Fitting a nanobody to a helix-turn-helix protein

A surface that mixes leucines and valines with charged side chains and exposed backbone poses a chemical problem: a binder must cover the greasy parts while leaving polar groups with partners or access to water. Here that surface belongs to an HTH cro/C1-type domain-containing protein from Bacillaceae, and the binder is a 126-residue nanobody. All structures and binding effects described are computational predictions, with no experimental measurement behind them.

Target sequence: MSQRTRFVAKGRLKELLEQSEYPNQKEFARAVGVGEPTISRFDSQTRYDINTLVSISRVLGVTVDELFIIEENENYSHLRPIGINMQSHTKKDN

Starting nanobody: QVQLQESGGGLVQAGGSLRLSCAASERTFSDYYMGWFRQGPGKEREFAAAINRNGVLKYYADSVKGRFTISRDNDKNTVYLQMNSLKPDDTAVYYCAAASSLALDESRWGSAVDYWGQGTQVTVSS

Co-folded model of the target and the binder:
Amino acid sequence: MSQRTRFVAKGRLKELLEQSEYPNQKEFARAVGVGEPTISRFDSQTRYDINTLVSISRVLGVTVDELFIIEENENYSHLRPIGINMQSHTKKDN
Amino acid sequence: QVQLQESGGGLVQAGGSLRLSCAASERTFSDYYMGWFRQGPGKEREFAAAINRNGVLKYYADSVKGRFTISRDNDKNTVYLQMNSLKPDDTAVYYCAAASSLALDESRWGSAVDYWGQGTQVTVSS
């Protein structure tokens, strides 16, 4: 899939759930208050309901951005002066 | 800011158990991922276990998975490491750690740590 925005995101909910003590997606979906298909398709979609994102983040104890692997699109790597970076999860000193 | 104090280390025979505790000085303890790192003799500090803010997510190094259990009590500002089936290779100084987030790559979790404890020695005799 080609993305034109400066940053692209891929859901990582399956990975997070594997580290959780929820036994399956059905129980997690119940805790969030959504249908199980919402959980199962999370990582494969690019459009999300904001309330679903917030609810998942709160149940898991993560921030909304931590639900995703976030990368800068290579098409934008040359638009900024050297040494100026936006805050991200890739490589940082904080 | 956040001060971390480990306790519960000591000498134990192989196959034995120990429970480490780490008390935090801050009421914002629940805002942090907490973890345990360890440094054996002549080795680099390595990740052992981590737990997210509300305790729903837990992470373990392969070397301790199934034997160690991390937990936390946010009302007591304390994180625990239950260590079972201890081996001589588990001998190390164990450090409590606090971070506002975890890096995606486990090998980078040490550089993401905001606060370290003083360490507690665990020695496992054969």

Numbering runs sequentially along each chain and follows no antibody scheme. The nanobody's CDR2 makes most of the starting contacts, lying against target residues Leu16, Gln19 to Tyr22 and Val59 to Gly61. Binder Tyr33 in CDR1 and Arg53 in CDR2 reach target Glu66, while Leu104 in CDR3 rests on target Arg12 and His89. Each variant is built on the current lead, initially this starting design, and compared with it. Swaps always refer to the binder.

Leu57Arg brings a large predicted loss. The leucine sits in CDR2 against target Leu16 and Ser20, whereas the arginine variant has no reliable pose. A long, charged side chain is probably a poor replacement in a spot that partly shields it from water.

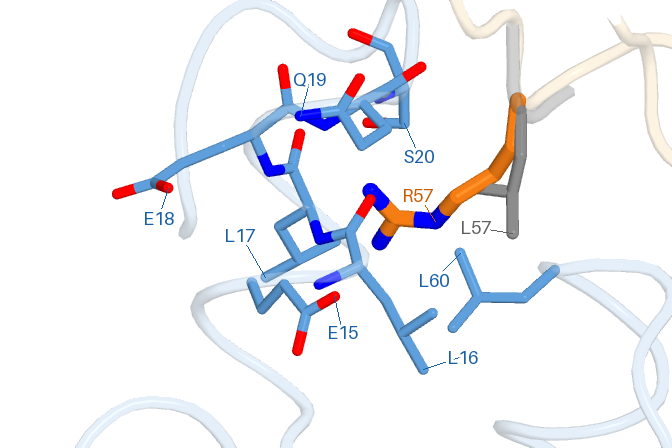
Leu57Arg overlaid on the earlier pose near target Leu16, Ser20 and Leu60, with the old side chain gray, the new one orange and target residues blue. Dashes in these pictures mark polar contacts in a single prediction; the description keeps to bonds found in a majority of the models.

With Leu57Ile, predicted affinity is essentially unchanged. The pose shifts, and isoleucine keeps the contacts with target Leu16 and Ser20 while also reaching Gln19 and Leu60. The site appears to accept either aliphatic shape, but the extra contacts earn nothing, so leucine stays.

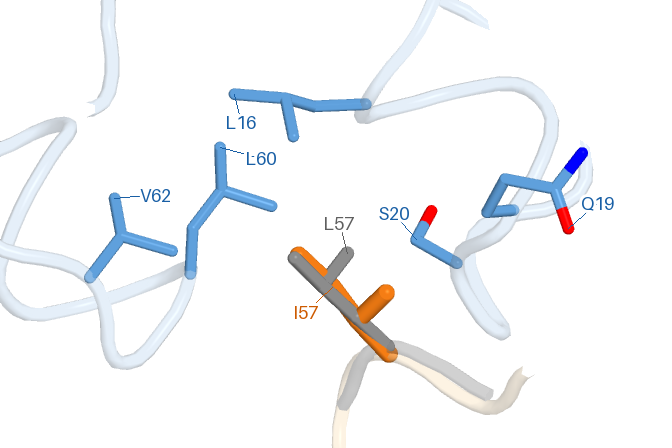
Leu57Ile with target Leu16, Gln19, Ser20 and Leu60.

Tyr33Phe makes no appreciable difference to predicted affinity. Removing the hydroxyl removes the hydrogen bond to target Glu66, and the remaining ring only grazes Val62 and Glu66. That bond seems dispensable, perhaps because water can satisfy the carboxylate about as well.

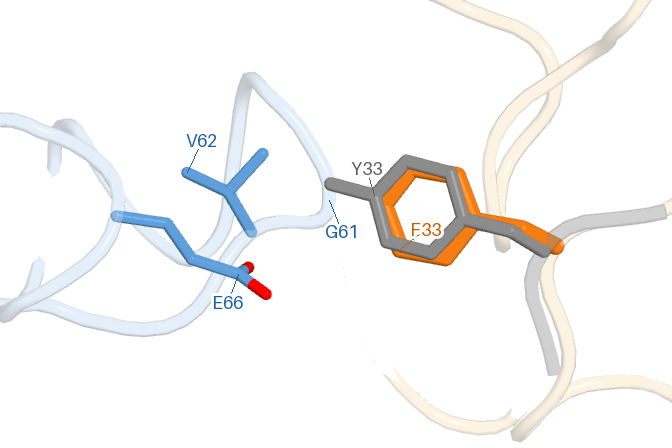
Tyr33Phe beside target Val62 and Glu66.

Arg53Phe gives a predicted loss. Arginine hydrogen-bonds to the backbone of target Gly61 and forms a salt bridge with Glu66. Phenylalanine can do neither, and lies against Gly61 and Val62 in a shifted pose. Nonpolar contact evidently fails to replace the two polar interactions.

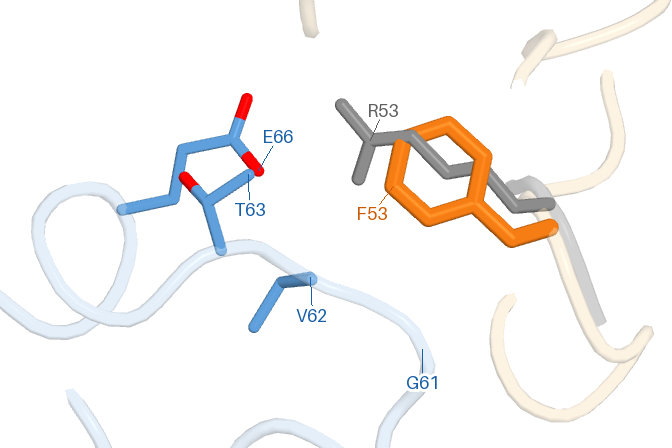
Arg53Phe with target Gly61, Val62 and Glu66.

Predicted affinity holds level with Leu57Ile/Arg108Glu. Isoleucine repeats its earlier contacts. In CDR3, Arg108 only brushes target Thr90 and Lys91, and glutamate finds no lasting partner. Since Leu57Ile was neutral alone, reversing the charge at this peripheral position seems to matter little.

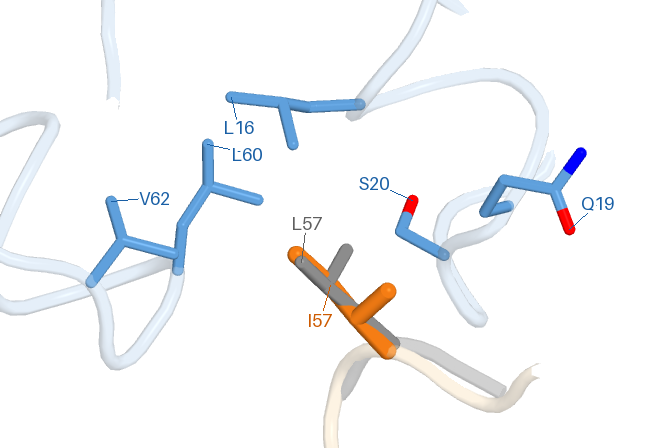
Leu57Ile, from the double swap, with target Leu16, Gln19, Ser20 and Leu60.

Tyr33His/Asp114Met also leaves predicted affinity where it was. Histidine preserves the hydrogen bond to target Glu66, and CDR3 position 114 has no stable target contact with either side chain. Elsewhere, binder Arg53 settles against Gly61 and the backbone of binder Leu102 bonds to Glu66, while binder Lys58 stops resting on Glu21. These rearrangements bring no net advantage.

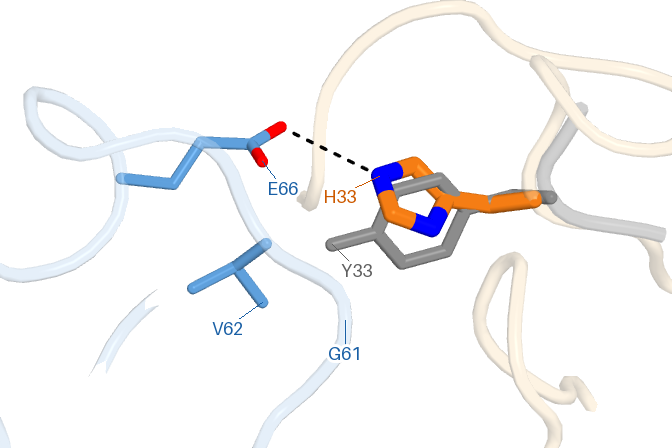
Tyr33His near target Gly61, Val62 and Glu66.

For Leu57Asp/Tyr59Arg, predicted affinity is far lower. The original residues cover target Leu16, Ser20 and Gln19, and with both replaced by charged ones, no dependable pose emerges. A carboxylate against Leu16 would be costly to strip of water, although the arginine may share the blame.

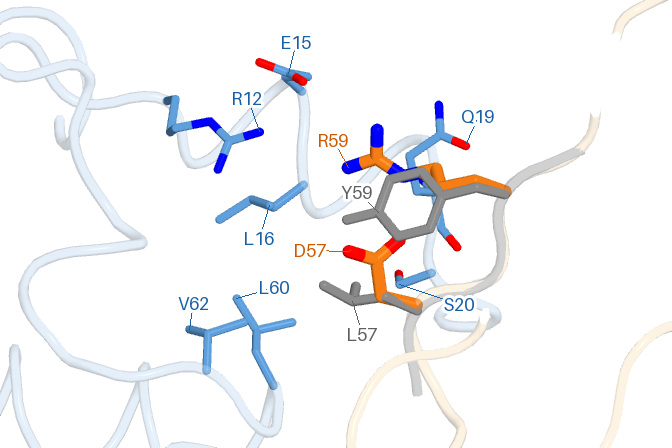
Leu57Asp/Tyr59Arg overlaid on the earlier pose, with target Leu16, Gln19 and Ser20.

Tyr33Val produces neither a predicted gain nor a loss. The short side chain gives up the bond to target Glu66 and makes no steady contact in its place. Even the aromatic ring now looks optional.

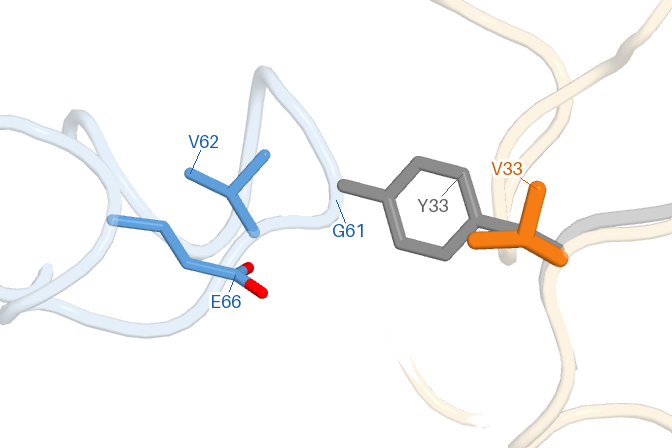
Tyr33Val with target Gly61, Val62 and Glu66.

Tyr33Lys comes out about even in predicted affinity. Lysine turns the hydrogen bond with target Glu66 into a salt bridge, while binder Val56 loses its backbone bond to Glu21. The two changes may offset each other, or the new charge pair may simply be worth little in water.

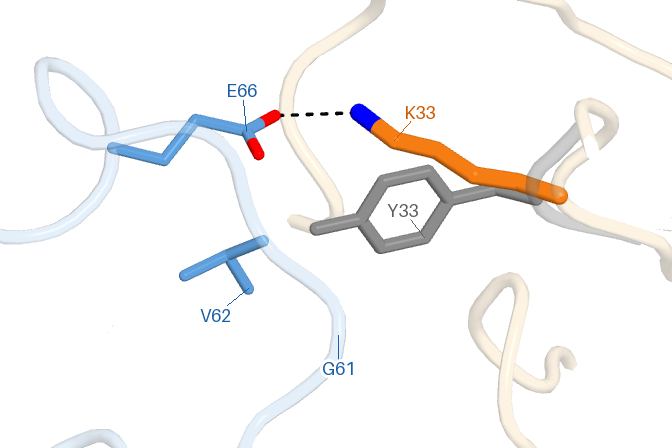
Lys33, from Tyr33Lys, with target Val62 and Glu66.

A large predicted loss follows from Val56Asp. This CDR2 valine nestles against target Tyr22 and Leu60, and its backbone hydrogen-bonds to that of Glu21. The aspartate variant cannot be placed with confidence. The likely cause is a charge pressed against a hydrophobic patch that offers it little compensation.

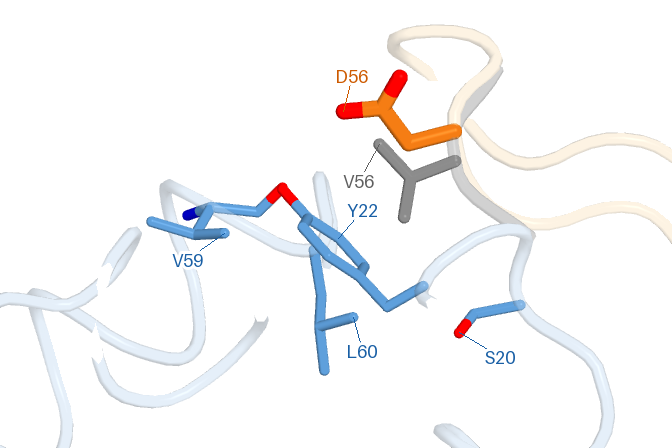
Val56Asp near target Ser20, Tyr22, Val59 and Leu60.

Predicted affinity is lower with Lys58Gln/Arg108Tyr. Glutamine keeps the backbone bond to target Gln19 and still lies against Glu21, but cannot form lysine's salt bridge with it. Tyr108 makes no persistent contact, and binder Val56 loses its backbone bond to Glu21. The weakened hold on Glu21 is a plausible cause, though neither swap is tested alone.

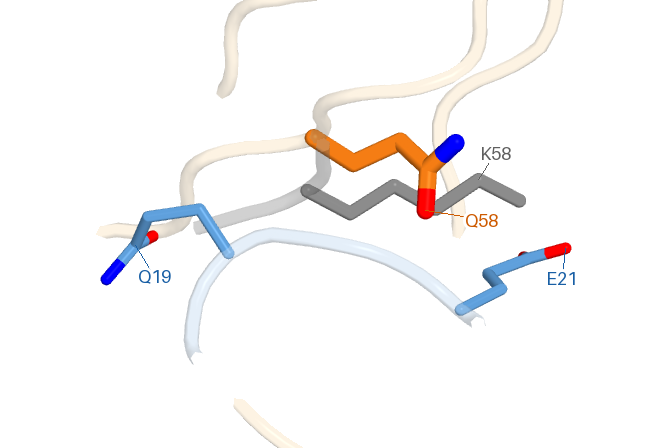
Lys58Gln with target Gln19 and Glu21.

Leu57His sends predicted affinity far lower. Leucine's fit against target Leu16 and Ser20 gives way to an unresolved pose. Histidine need not be charged, so polarity or a flat, rigid shape may be enough to disrupt this spot. Among the replacements tried here, only the aliphatic isoleucine is tolerated.

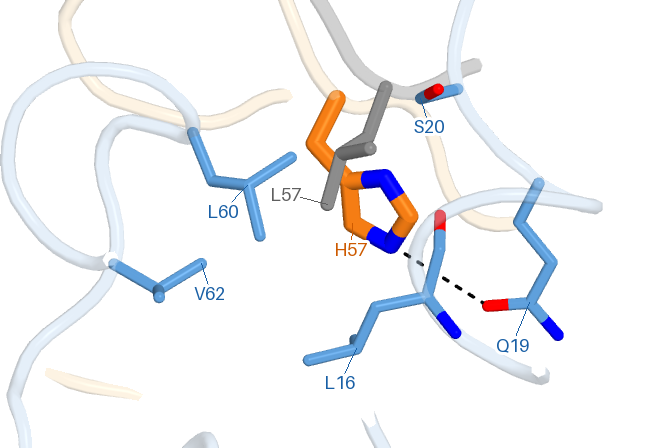
Leu57His among target Leu16, Gln19, Ser20 and Leu60.

Tyr33Phe/Asn52Asp results in a predicted loss. No trustworthy pose is found, but Tyr33Phe was harmless alone, which points to Asn52Asp. In CDR2, Asn52 hydrogen-bonds to the backbone of target Leu60 and Gly61. Its amide can donate hydrogen bonds, whereas aspartate normally only accepts them and would probably repel backbone carbonyls.

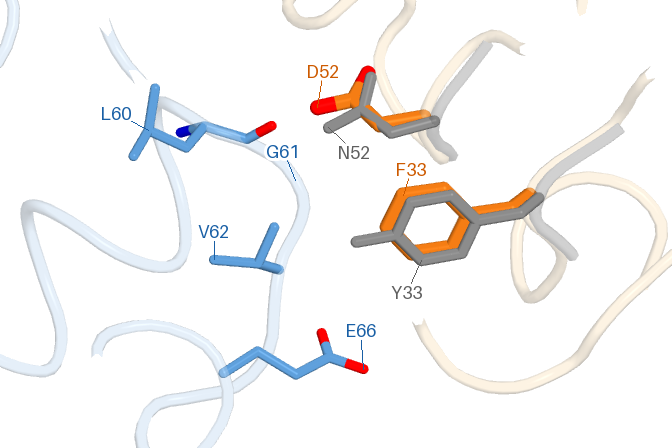
Tyr33Phe/Asn52Asp with target Leu60, Gly61, Val62 and Glu66.

Ala103Pro yields a predicted gain and becomes the current lead. Neither alanine nor proline at this CDR3 position touches the target consistently, so direct contacts do not explain the result. Proline restricts backbone rotation and might hold the loop in a shape suited to binding.

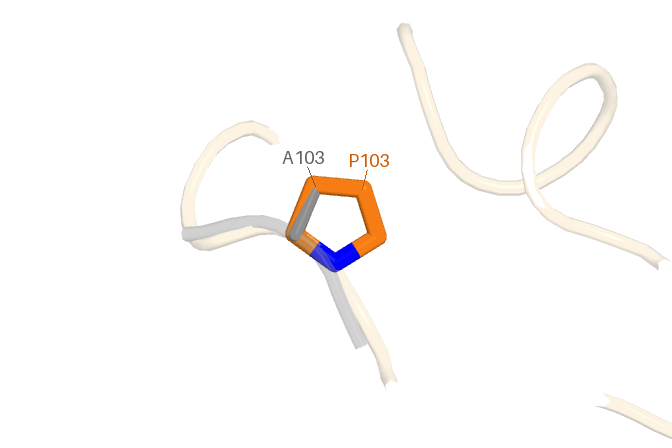
Ala103Pro, with no target residue close enough to be drawn.

Asn52Arg/Val56Pro, built on that lead, suffers a large predicted loss. No credible pose remains. Arginine is probably too long to reproduce Asn52's bonds to the backbone of target Leu60 and Gly61. Proline lacks a backbone NH and could disturb both Val56's pairing with Glu21 and its fit against Tyr22 and Leu60. Either swap could be responsible.

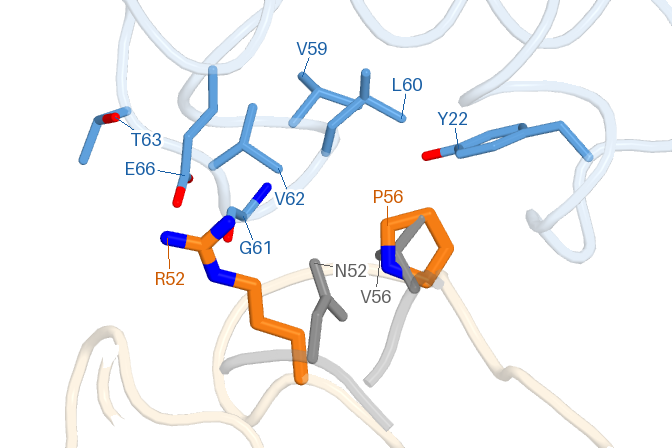
Asn52Arg/Val56Pro overlaid on the earlier pose, with target Tyr22, Leu60 and Gly61.

Predicted affinity is far higher with Tyr33Asn/Met34Ile, and this variant takes over as the current lead. In the previous lead, Tyr33 only skims target Val62 and Glu66, and Met34 has no regular target contact. Neither new CDR1 residue has one either. The new contacts appear in CDR3: binder Leu102 lies against target Glu66 and bonds to it through its backbone, and the backbone of binder Pro103 bonds to target Arg12. Meanwhile, binder Lys58 and Leu104 stop resting on target Glu21 and Ile69, respectively.

The swaps may let CDR3 settle differently by altering the packing within the nanobody. Merely shrinking residue 33 is an incomplete explanation, since Tyr33Val was neutral in the starting design, and the credit cannot be divided between the two swaps.

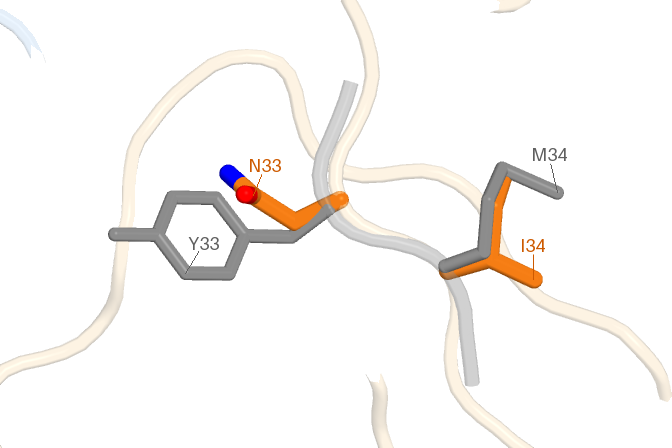
Tyr33Asn/Met34Ile with the old binder overlaid on the new pose and no target residue near enough to be drawn.

Tyr59Phe/Ser111Ala has little effect on predicted affinity and is not kept. Phenylalanine lies against target Gln19 just as tyrosine does, suggesting that the ring suffices without its hydroxyl. In CDR3, alanine gives up Ser111's faint contact with target Lys92 at no apparent cost.

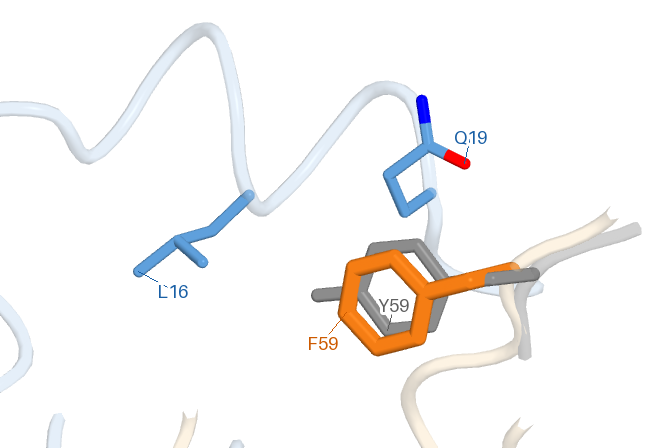
Tyr59Phe beside target Leu16 and Gln19.

The best design overall carries Tyr33Asn/Met34Ile/Ala103Pro. Its predicted affinity is far higher than that of the starting nanobody, and its interface is modelled with confidence.

Final nanobody: QVQLQESGGGLVQAGGSLRLSCAASERTFSDYNIGWFRQGPGKEREFAAAINRNGVLKYYADSVKGRFTISRDNDKNTVYLQMNSLKPDDTAVYYCAAASSLPLDESRWGSAVDYWGQGTQVTVSS

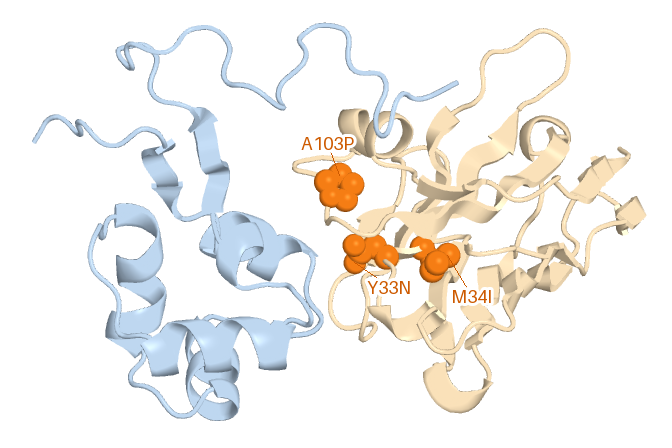
The whole final complex, with the target pale blue, the binder pale orange and the side chains that differ from the start as orange spheres.

Against this target, the predictions favor an intact CDR2. Binder position 56 suits a small hydrophobic side chain against target Tyr22 and Leu60, and position 57 suits leucine or isoleucine against Leu16 and Ser20. Asn52, Arg53 and Asn54 supply hydrogen bonds to the target backbone from Val59 to Gly61, with Arg53 also pairing with Glu66. Position 59 accepts either tyrosine or phenylalanine against target Gln19. Lysine is the safer choice at 58, although only its backbone bond to Gln19 persists in the final model. Aspartate at 52 or 56, charged residues or histidine at 57, and phenylalanine at 53 are best avoided.

Beyond that core, the predictions favor a CDR3 whose backbone at positions 102 to 104 meets target Glu66 and Arg12, with leucines resting on both. This arrangement accompanies Pro103 and the Asn33/Ile34 pair, while a direct bond from position 33 to Glu66 appears unnecessary. The predicted gains come from side chains that seem to shape the binding loops from outside the contact surface.